Designing a nanobody against dynein light chain roadblock

The target is dynein light chain roadblock from birds (Aves).

Target sequence: MAEVEETLKRIQSQKGVQGIIVVNSEGIPIKSTMDNSTTIQYAGLMHSFIMKARSTVRDIDPQNDLTFLRIRSKKNEIMVAPDKDYFLIVIQNPTE

Starting nanobody, numbered sequentially rather than by an antibody scheme: QWQLVESGGGLVQAGGSLRLSCTASGFTVRSHLMAWYRQTAGNEREWVAFIYPRGYTTYAKSVKGRFTISRDNAKNTVYLQMNSLKPEDTAVYYCATITFKRGSNPKKHWGQGTPVTVSS

The two are predicted to dock like this:
Amino acid sequence: MAEVEETLKRIQSQKGVQGIIVVNSEGIPIKSTMDNSTTIQYAGLMHSFIMKARSTVRDIDPQNDLTFLRIRSKKNEIMVAPDKDYFLIVIQNPTE
Amino acid sequence: QWQLVESGGGLVQAGGSLRLSCTASGFTVRSHLMAWYRQTAGNEREWVAFIYPRGYTTYAKSVKGRFTISRDNAKNTVYLQMNSLKPEDTAVYYCATITFKRGSNPKKHWGQGTPVTVSS
């Protein structure tokens, strides 16, 4: 709990970070630096997407596992990283 | 004033089915994360299912394939269809919505609960 809060504060202070959402492996959003509607929208959509991405990586090579997912668009970049029992979702400005 | 009122609980034999209902007032279920939780005596409330505003649903491993969460936006009501019930599904079932404010822990808003007993 306190360790997660400190990590979120550190990442949120990094240049270009718009927000951070933490979801558990079942898609339950458990922490967010963003408003209610944004949190719910991203949590549901990204949980669905990362589950599919994880299975795709394993289907291509059963000895492999997803470690990081990055989606860059015109307005932002969405980064998703598995961390043990959680997914960390970071919304940030496009790099460069 | 936000209210959630559950109904449909009761006594059912193992292998049977029940449908729980949760009618919301003070907010719209269409725009909120709606959930079912359950609680057995002496334990904390356990998550069962979510339905997101866009219709995406998620389930606890113990109920996946047997339970279905759904909603009727016109009636402002969320449902839990429970099939193939087991004695371990015996609990008080709670409807909930979860809201997130920037920089704060999630806030859960609970109904009063509806008891379900599954006999062997």

Every structure and binding outcome here is computed from models of the complex, not measured.

Problem. Make a call on Y52L in the binder's CDR2: keep, cut, or indifferent?

Solution. Cut; predicted binding worsens. Neither the starting nanobody nor this mutant can be placed reliably on the target, so contacts cannot explain the loss. The starting design remains the parent sequence, the best so far and the base for the next change.

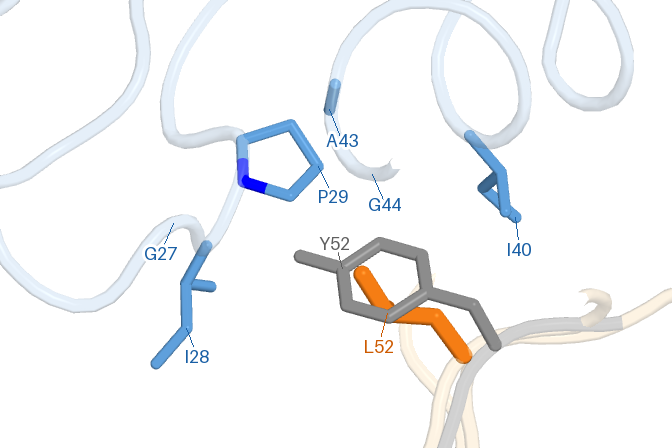
Y52L near target G27, I28, P29, I40, A43 and G44, with the old side chain gray, the new one orange and target residues blue. Throughout, dashed lines are the polar contacts of just the one model drawn; the text follows the consensus of the predictions, so the two can differ.

Problem. Rate S104D, in CDR3, as positive, negative, or null for affinity.

Solution. Negative, the model predicts. The change replaces a small neutral side chain with an acidic one, but the binding orientation is still uncertain and offers no structural reason.

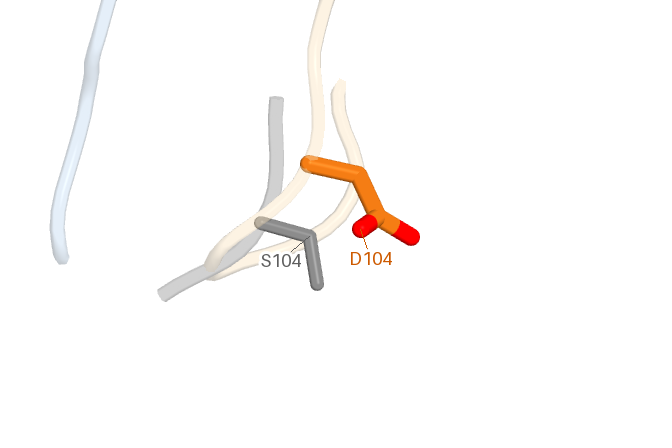
S104D, with no target residue near enough to draw.

Problem. After G103W in CDR3, does binding to the target go down?

Solution. No, predicted binding goes up sharply instead, and the nanobody now has a credible position on the target. W103 rests against target L8, K9, Q12 and T33, while its backbone hydrogen-bonds to target K31 and to the backbone of S32. Glycine has no side chain to offer, whereas the broad indole probably anchors the loop on the leucine and the nonpolar stems of its helical neighbors. This mutant becomes the parent sequence.

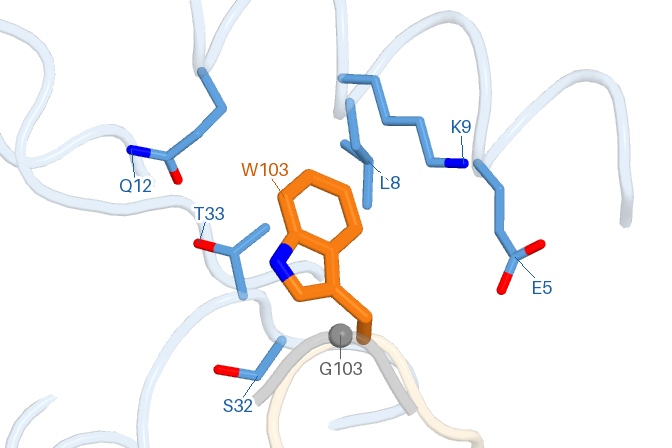
G103W beside target E5, L8, K9, Q12, S32 and T33.

Problem. Is there any binding benefit from N105D in CDR3?

Solution. No benefit is predicted, and no harm. N105 hydrogen-bonds to target K31. D105 makes that a salt bridge but also puts a negative charge near target E5, so attraction and repulsion may cancel. The parent sequence keeps N105.

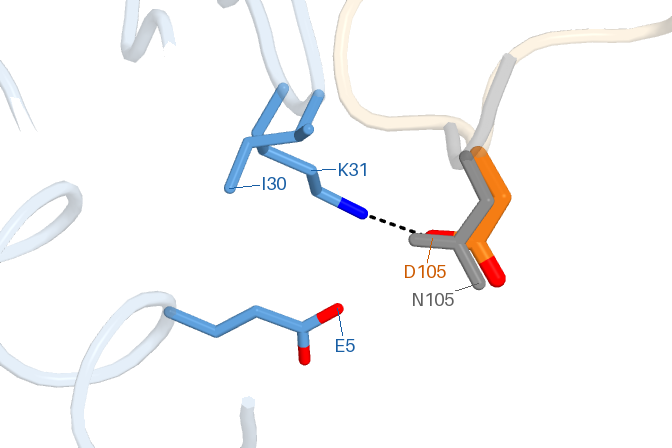
N105D with target E5, I30 and K31.

Problem. What is the call on K101E in CDR3: keep, cut, or indifferent?

Solution. Indifferent; modeled binding is about flat. Lysine and glutamate both only graze target S32 and M34, which probably explains why reversing the charge matters so little. K101 stays.

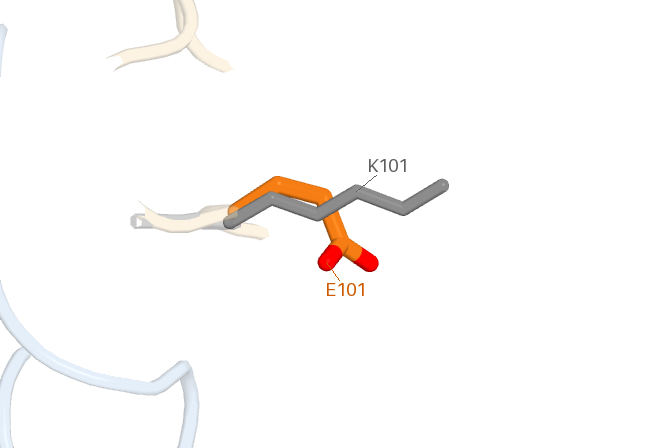
K101E, with no target residue within drawing distance.

Problem. Is P106Q, in CDR3, positive, negative, or null for affinity?

Solution. Positive, by prediction. P106 simply lies against target I30. Q106 keeps that contact, hydrogen-bonds to the backbone of target P29, and pairs its own backbone with that of I30. Binder F100 also gains packing against target I30, K31 and S32, although W103 loses its backbone bond to K31. Proline is rigid and lacks a backbone NH, so replacing it plausibly lets the loop settle along the target strand. P106Q joins G103W in the parent sequence.

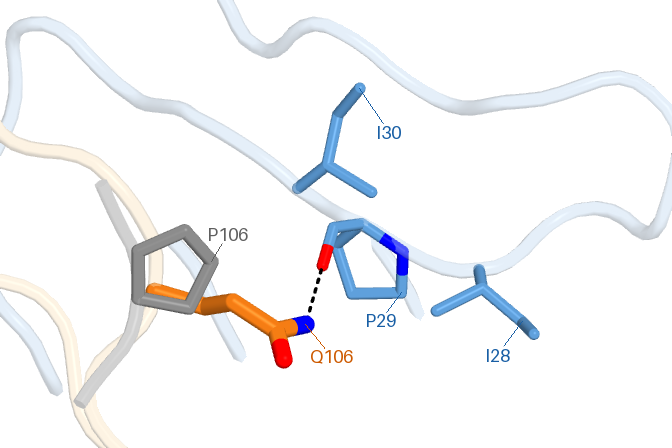
P106Q alongside target I28, P29 and I30.

Problem. Does binding fall after Y52T in CDR2?

Solution. Yes, predicted binding falls steeply. Y52 covers target A43 and G44, whose small size leaves room on the helix for a flat ring. Threonine seems too short to reach and makes no lasting contact. New packing of binder L33 against target P29, and binder F50 against target G27, does not compensate.

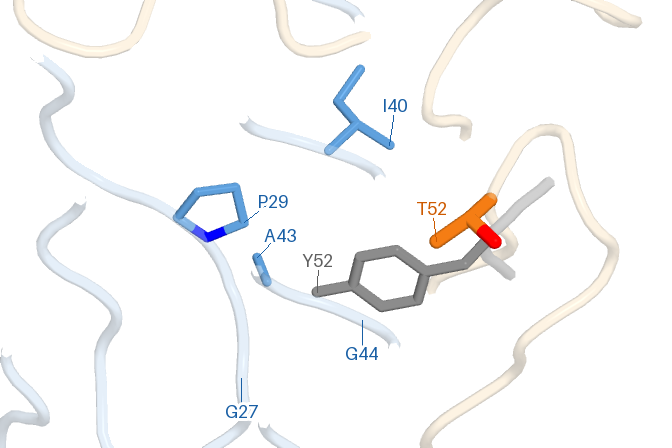
Y52T with target G27, P29, I40, A43 and G44.

Problem. Does S104W in CDR3 bring any binding benefit?

Solution. None; it is a large predicted liability. W104 keeps serine's backbone pairing with target S32 and adds packing against target L8 and K31. However, binder F100 comes away from target K31 and S32, and binder R102 loses its packing against target D35. The bulky ring appears to win its contacts by displacing its neighbors.

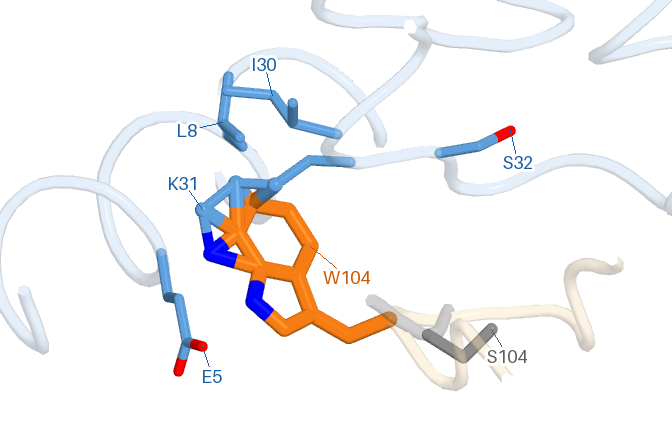
S104W near target E5, L8, I30, K31 and S32.

Problem. Keep, cut, or indifferent: which fits R102S in CDR3?

Solution. Cut; computed binding is far worse. R102 lies along target M34 and D35 and forms a salt bridge with D35. Serine only brushes target S32 through D35, and binder F100 loses contact with S32. Both the reach and the charge of arginine are probably missed.

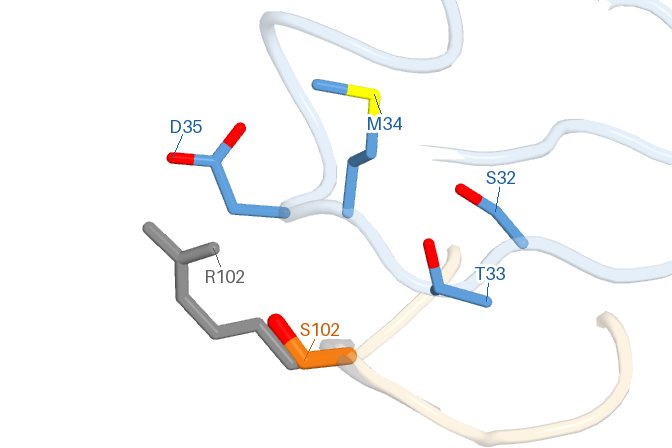
R102S beside target S32, T33, M34 and D35.

Problem. Rate the CDR3 change S104N for affinity: positive, negative, or null?

Solution. Strongly negative in the model. The backbone hydrogen bond from S104 to target S32 disappears, leaving N104 in only glancing contact with target K31 and S32. Binder F100 also leaves S32, as it does with S104W, suggesting that this position needs a small residue. Binder L33 gains contact with target P29, and binder Y52 bonds to the backbone of target G27, but neither rescues the mutant.

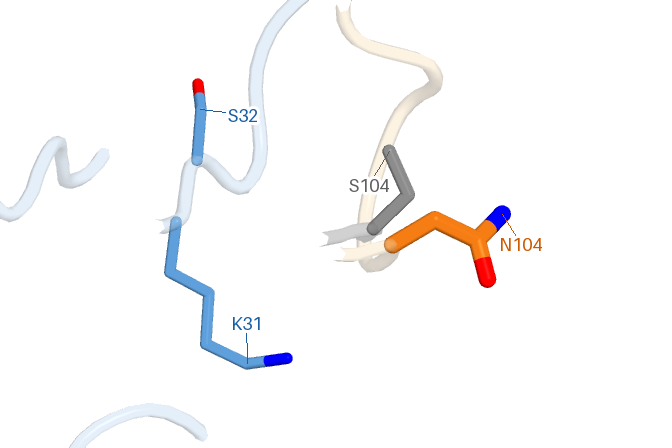
S104N with target K31 and S32.

Problem. With R102T in CDR3, does binding go down?

Solution. Yes, it is predicted to go down, though less than with serine. Threonine preserves the packing against target M34 and D35 but cannot form the salt bridge. The comparison suggests that packing and charge each contribute, and arginine supplies both.

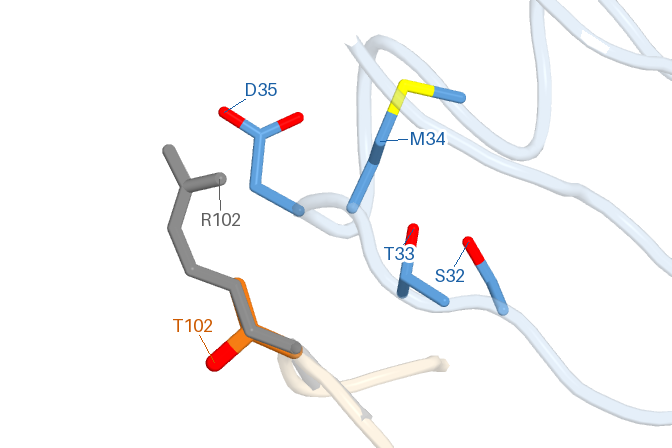
R102T next to target S32, T33, M34 and D35.

Problem. Any binding benefit from Q106N in CDR3?

Solution. Neither benefit nor harm is expected. The shorter amide gives up packing against target I30 but keeps the hydrogen bonds to the backbones of target P29 and I30. Those bonds therefore seem to matter more than the packing. The parent sequence retains Q106.

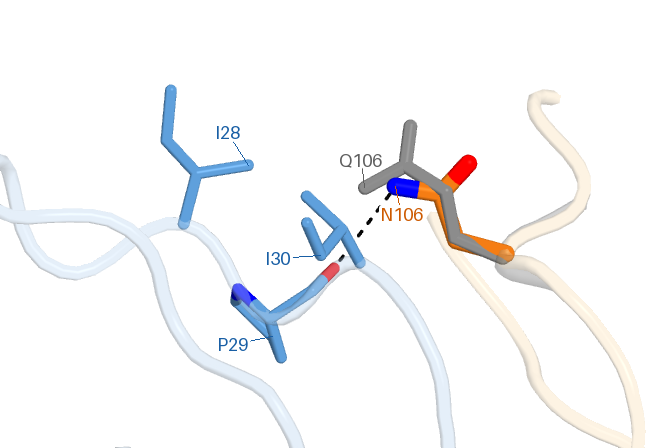
Q106N near target I28, P29 and I30.

Problem. Make a call on Y56F in CDR2: keep, cut, or indifferent?

Solution. Cut; predicted binding weakens. Y56 sits against target G44, H47 and S48 and hydrogen-bonds to H47. Without the hydroxyl, F56 retains only packing against H47, so that polar tip probably helps seat the ring on the helix. New contacts from binder L33, Y52 and T58 to the target's E26 to P29 loop do not cover the loss.

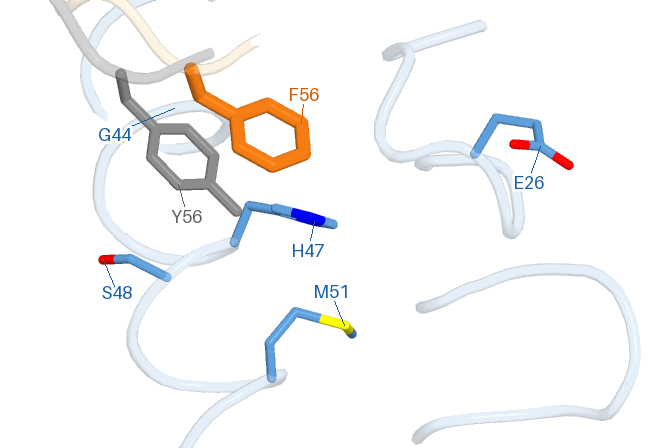
Y56F with target E26, G44, H47, S48 and M51.

Problem. Would you rate Q106T, in CDR3, positive, negative, or null for affinity?

Solution. Negative, by a wide predicted margin. Threonine keeps the packing and backbone pairing with target I30 but loses the bond to target P29. Binder F100 parts from target I30, K31 and S32, while Y52 gains a bond to the target G27 backbone. Glutamine and asparagine both bond to P29, and proline and threonine do not, so that link may hold the loop where F100 fits best.

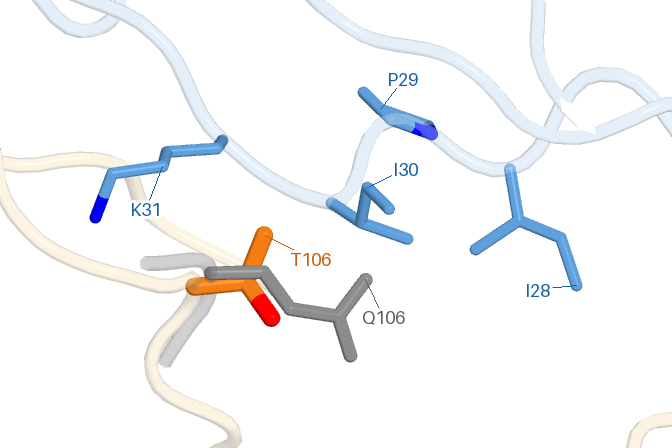
Q106T alongside target I28, P29, I30 and K31.

Problem. Does binding drop after P53R in CDR2?

Solution. Yes, modeled binding drops a long way. Both residues touch target I40, so the local contact does not explain it. Elsewhere, binder L33 and Y52 gain contacts around target G27 and P29, but binder R102 loses its salt bridge with target D35. Exchanging a compact, rigid proline for a long arginine may shift how the whole nanobody sits.

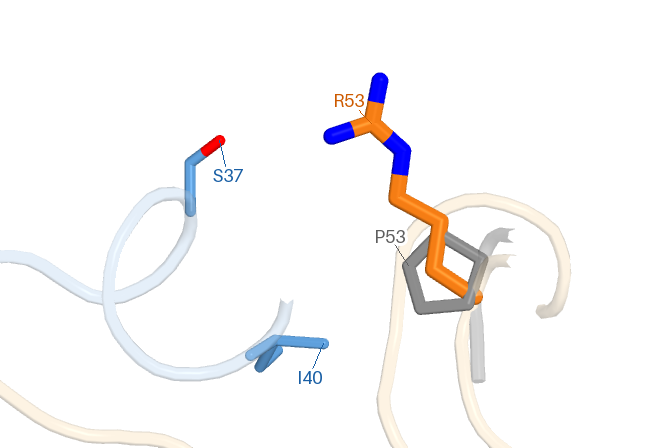
P53R beside target S37 and I40.

Problem. Is any binding gained from R102N in CDR3?

Solution. None; the prediction makes it a serious liability. N102 still contacts target M34 and D35 and adds hydrogen bonds to the backbones of target T33 and D35. Binder L33 and Y52 again pick up target P29 and G27. Yet the salt bridge is gone, and binder F100 leaves target S32. Serine shares both losses while threonine spares F100, which may be why threonine costs least.

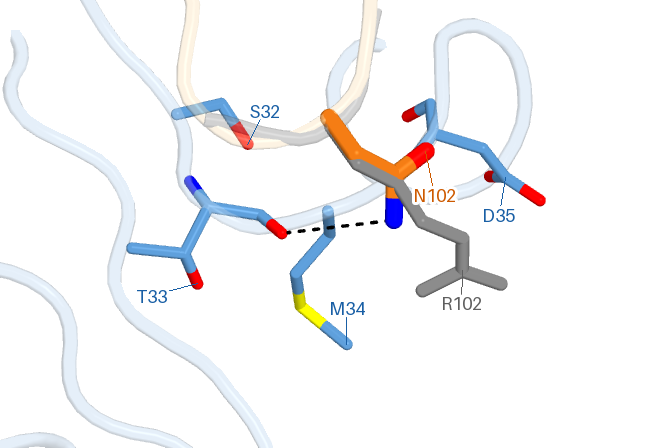
R102N with target S32, T33, M34 and D35.

Problem. For W103E in CDR3, is the call keep, cut, or indifferent?

Solution. Cut; predicted binding worsens greatly. E103 retains the backbone pairing with target S32 and contact with T33, but no longer covers target L8, K9 and Q12. Binder F100 also loses S32, and the recurring gains at binder L33 and Y52 do not make up the difference. A charged carboxylate seems a poor substitute for a broad nonpolar ring.

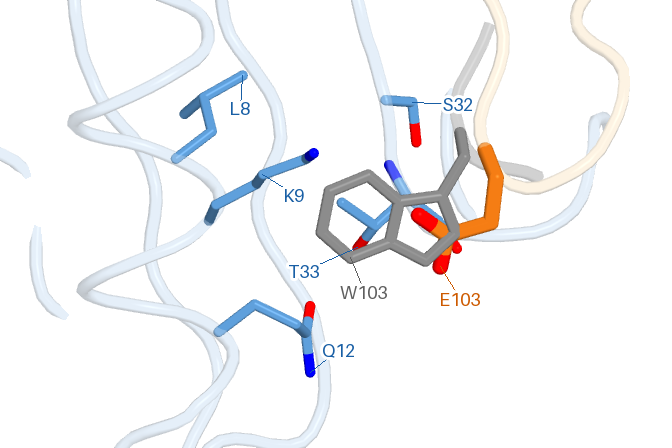
W103E near target L8, K9, Q12, S32 and T33.

The best design overall is G103W + P106Q. It is predicted to bind far better than the starting nanobody, with moderate confidence in the modeled interface.

Final sequence: QWQLVESGGGLVQAGGSLRLSCTASGFTVRSHLMAWYRQTAGNEREWVAFIYPRGYTTYAKSVKGRFTISRDNAKNTVYLQMNSLKPEDTAVYYCATITFKRWSNQKKHWGQGTPVTVSS

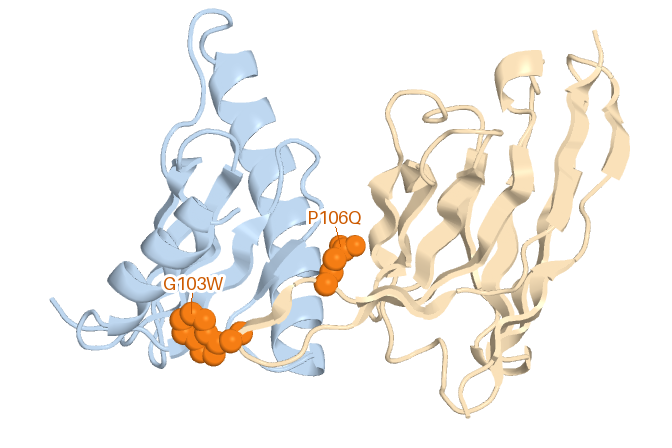
The whole final complex, with the target pale blue, the binder pale orange and the side chains of G103W + P106Q as orange spheres.

The predictions favor a CDR3 that pairs its backbone with the target's I30 to S32 strand. On the binder, that goes with a large aromatic at 103 against target L8, K9 and Q12, arginine at 102 for target D35, a small serine at 104, and an amide at 106 that reaches the target P29 backbone. Binder F100 should stay against the strand, since many of the largest predicted losses loosen it there. Binder positions 101 and 105 tolerate the acidic residues tried, without gain.

In CDR2, the predictions favor Y52 over target A43 and G44, P53 against target I40, and Y56 with its hydroxyl available to target H47. They argue against shrinking the aromatic residues, enlarging position 104, or giving up the salt bridge to target D35. Extra contacts with the target's E26 to P29 loop recur in mutants predicted to be weaker, so a new contact should always be weighed against what is lost with it.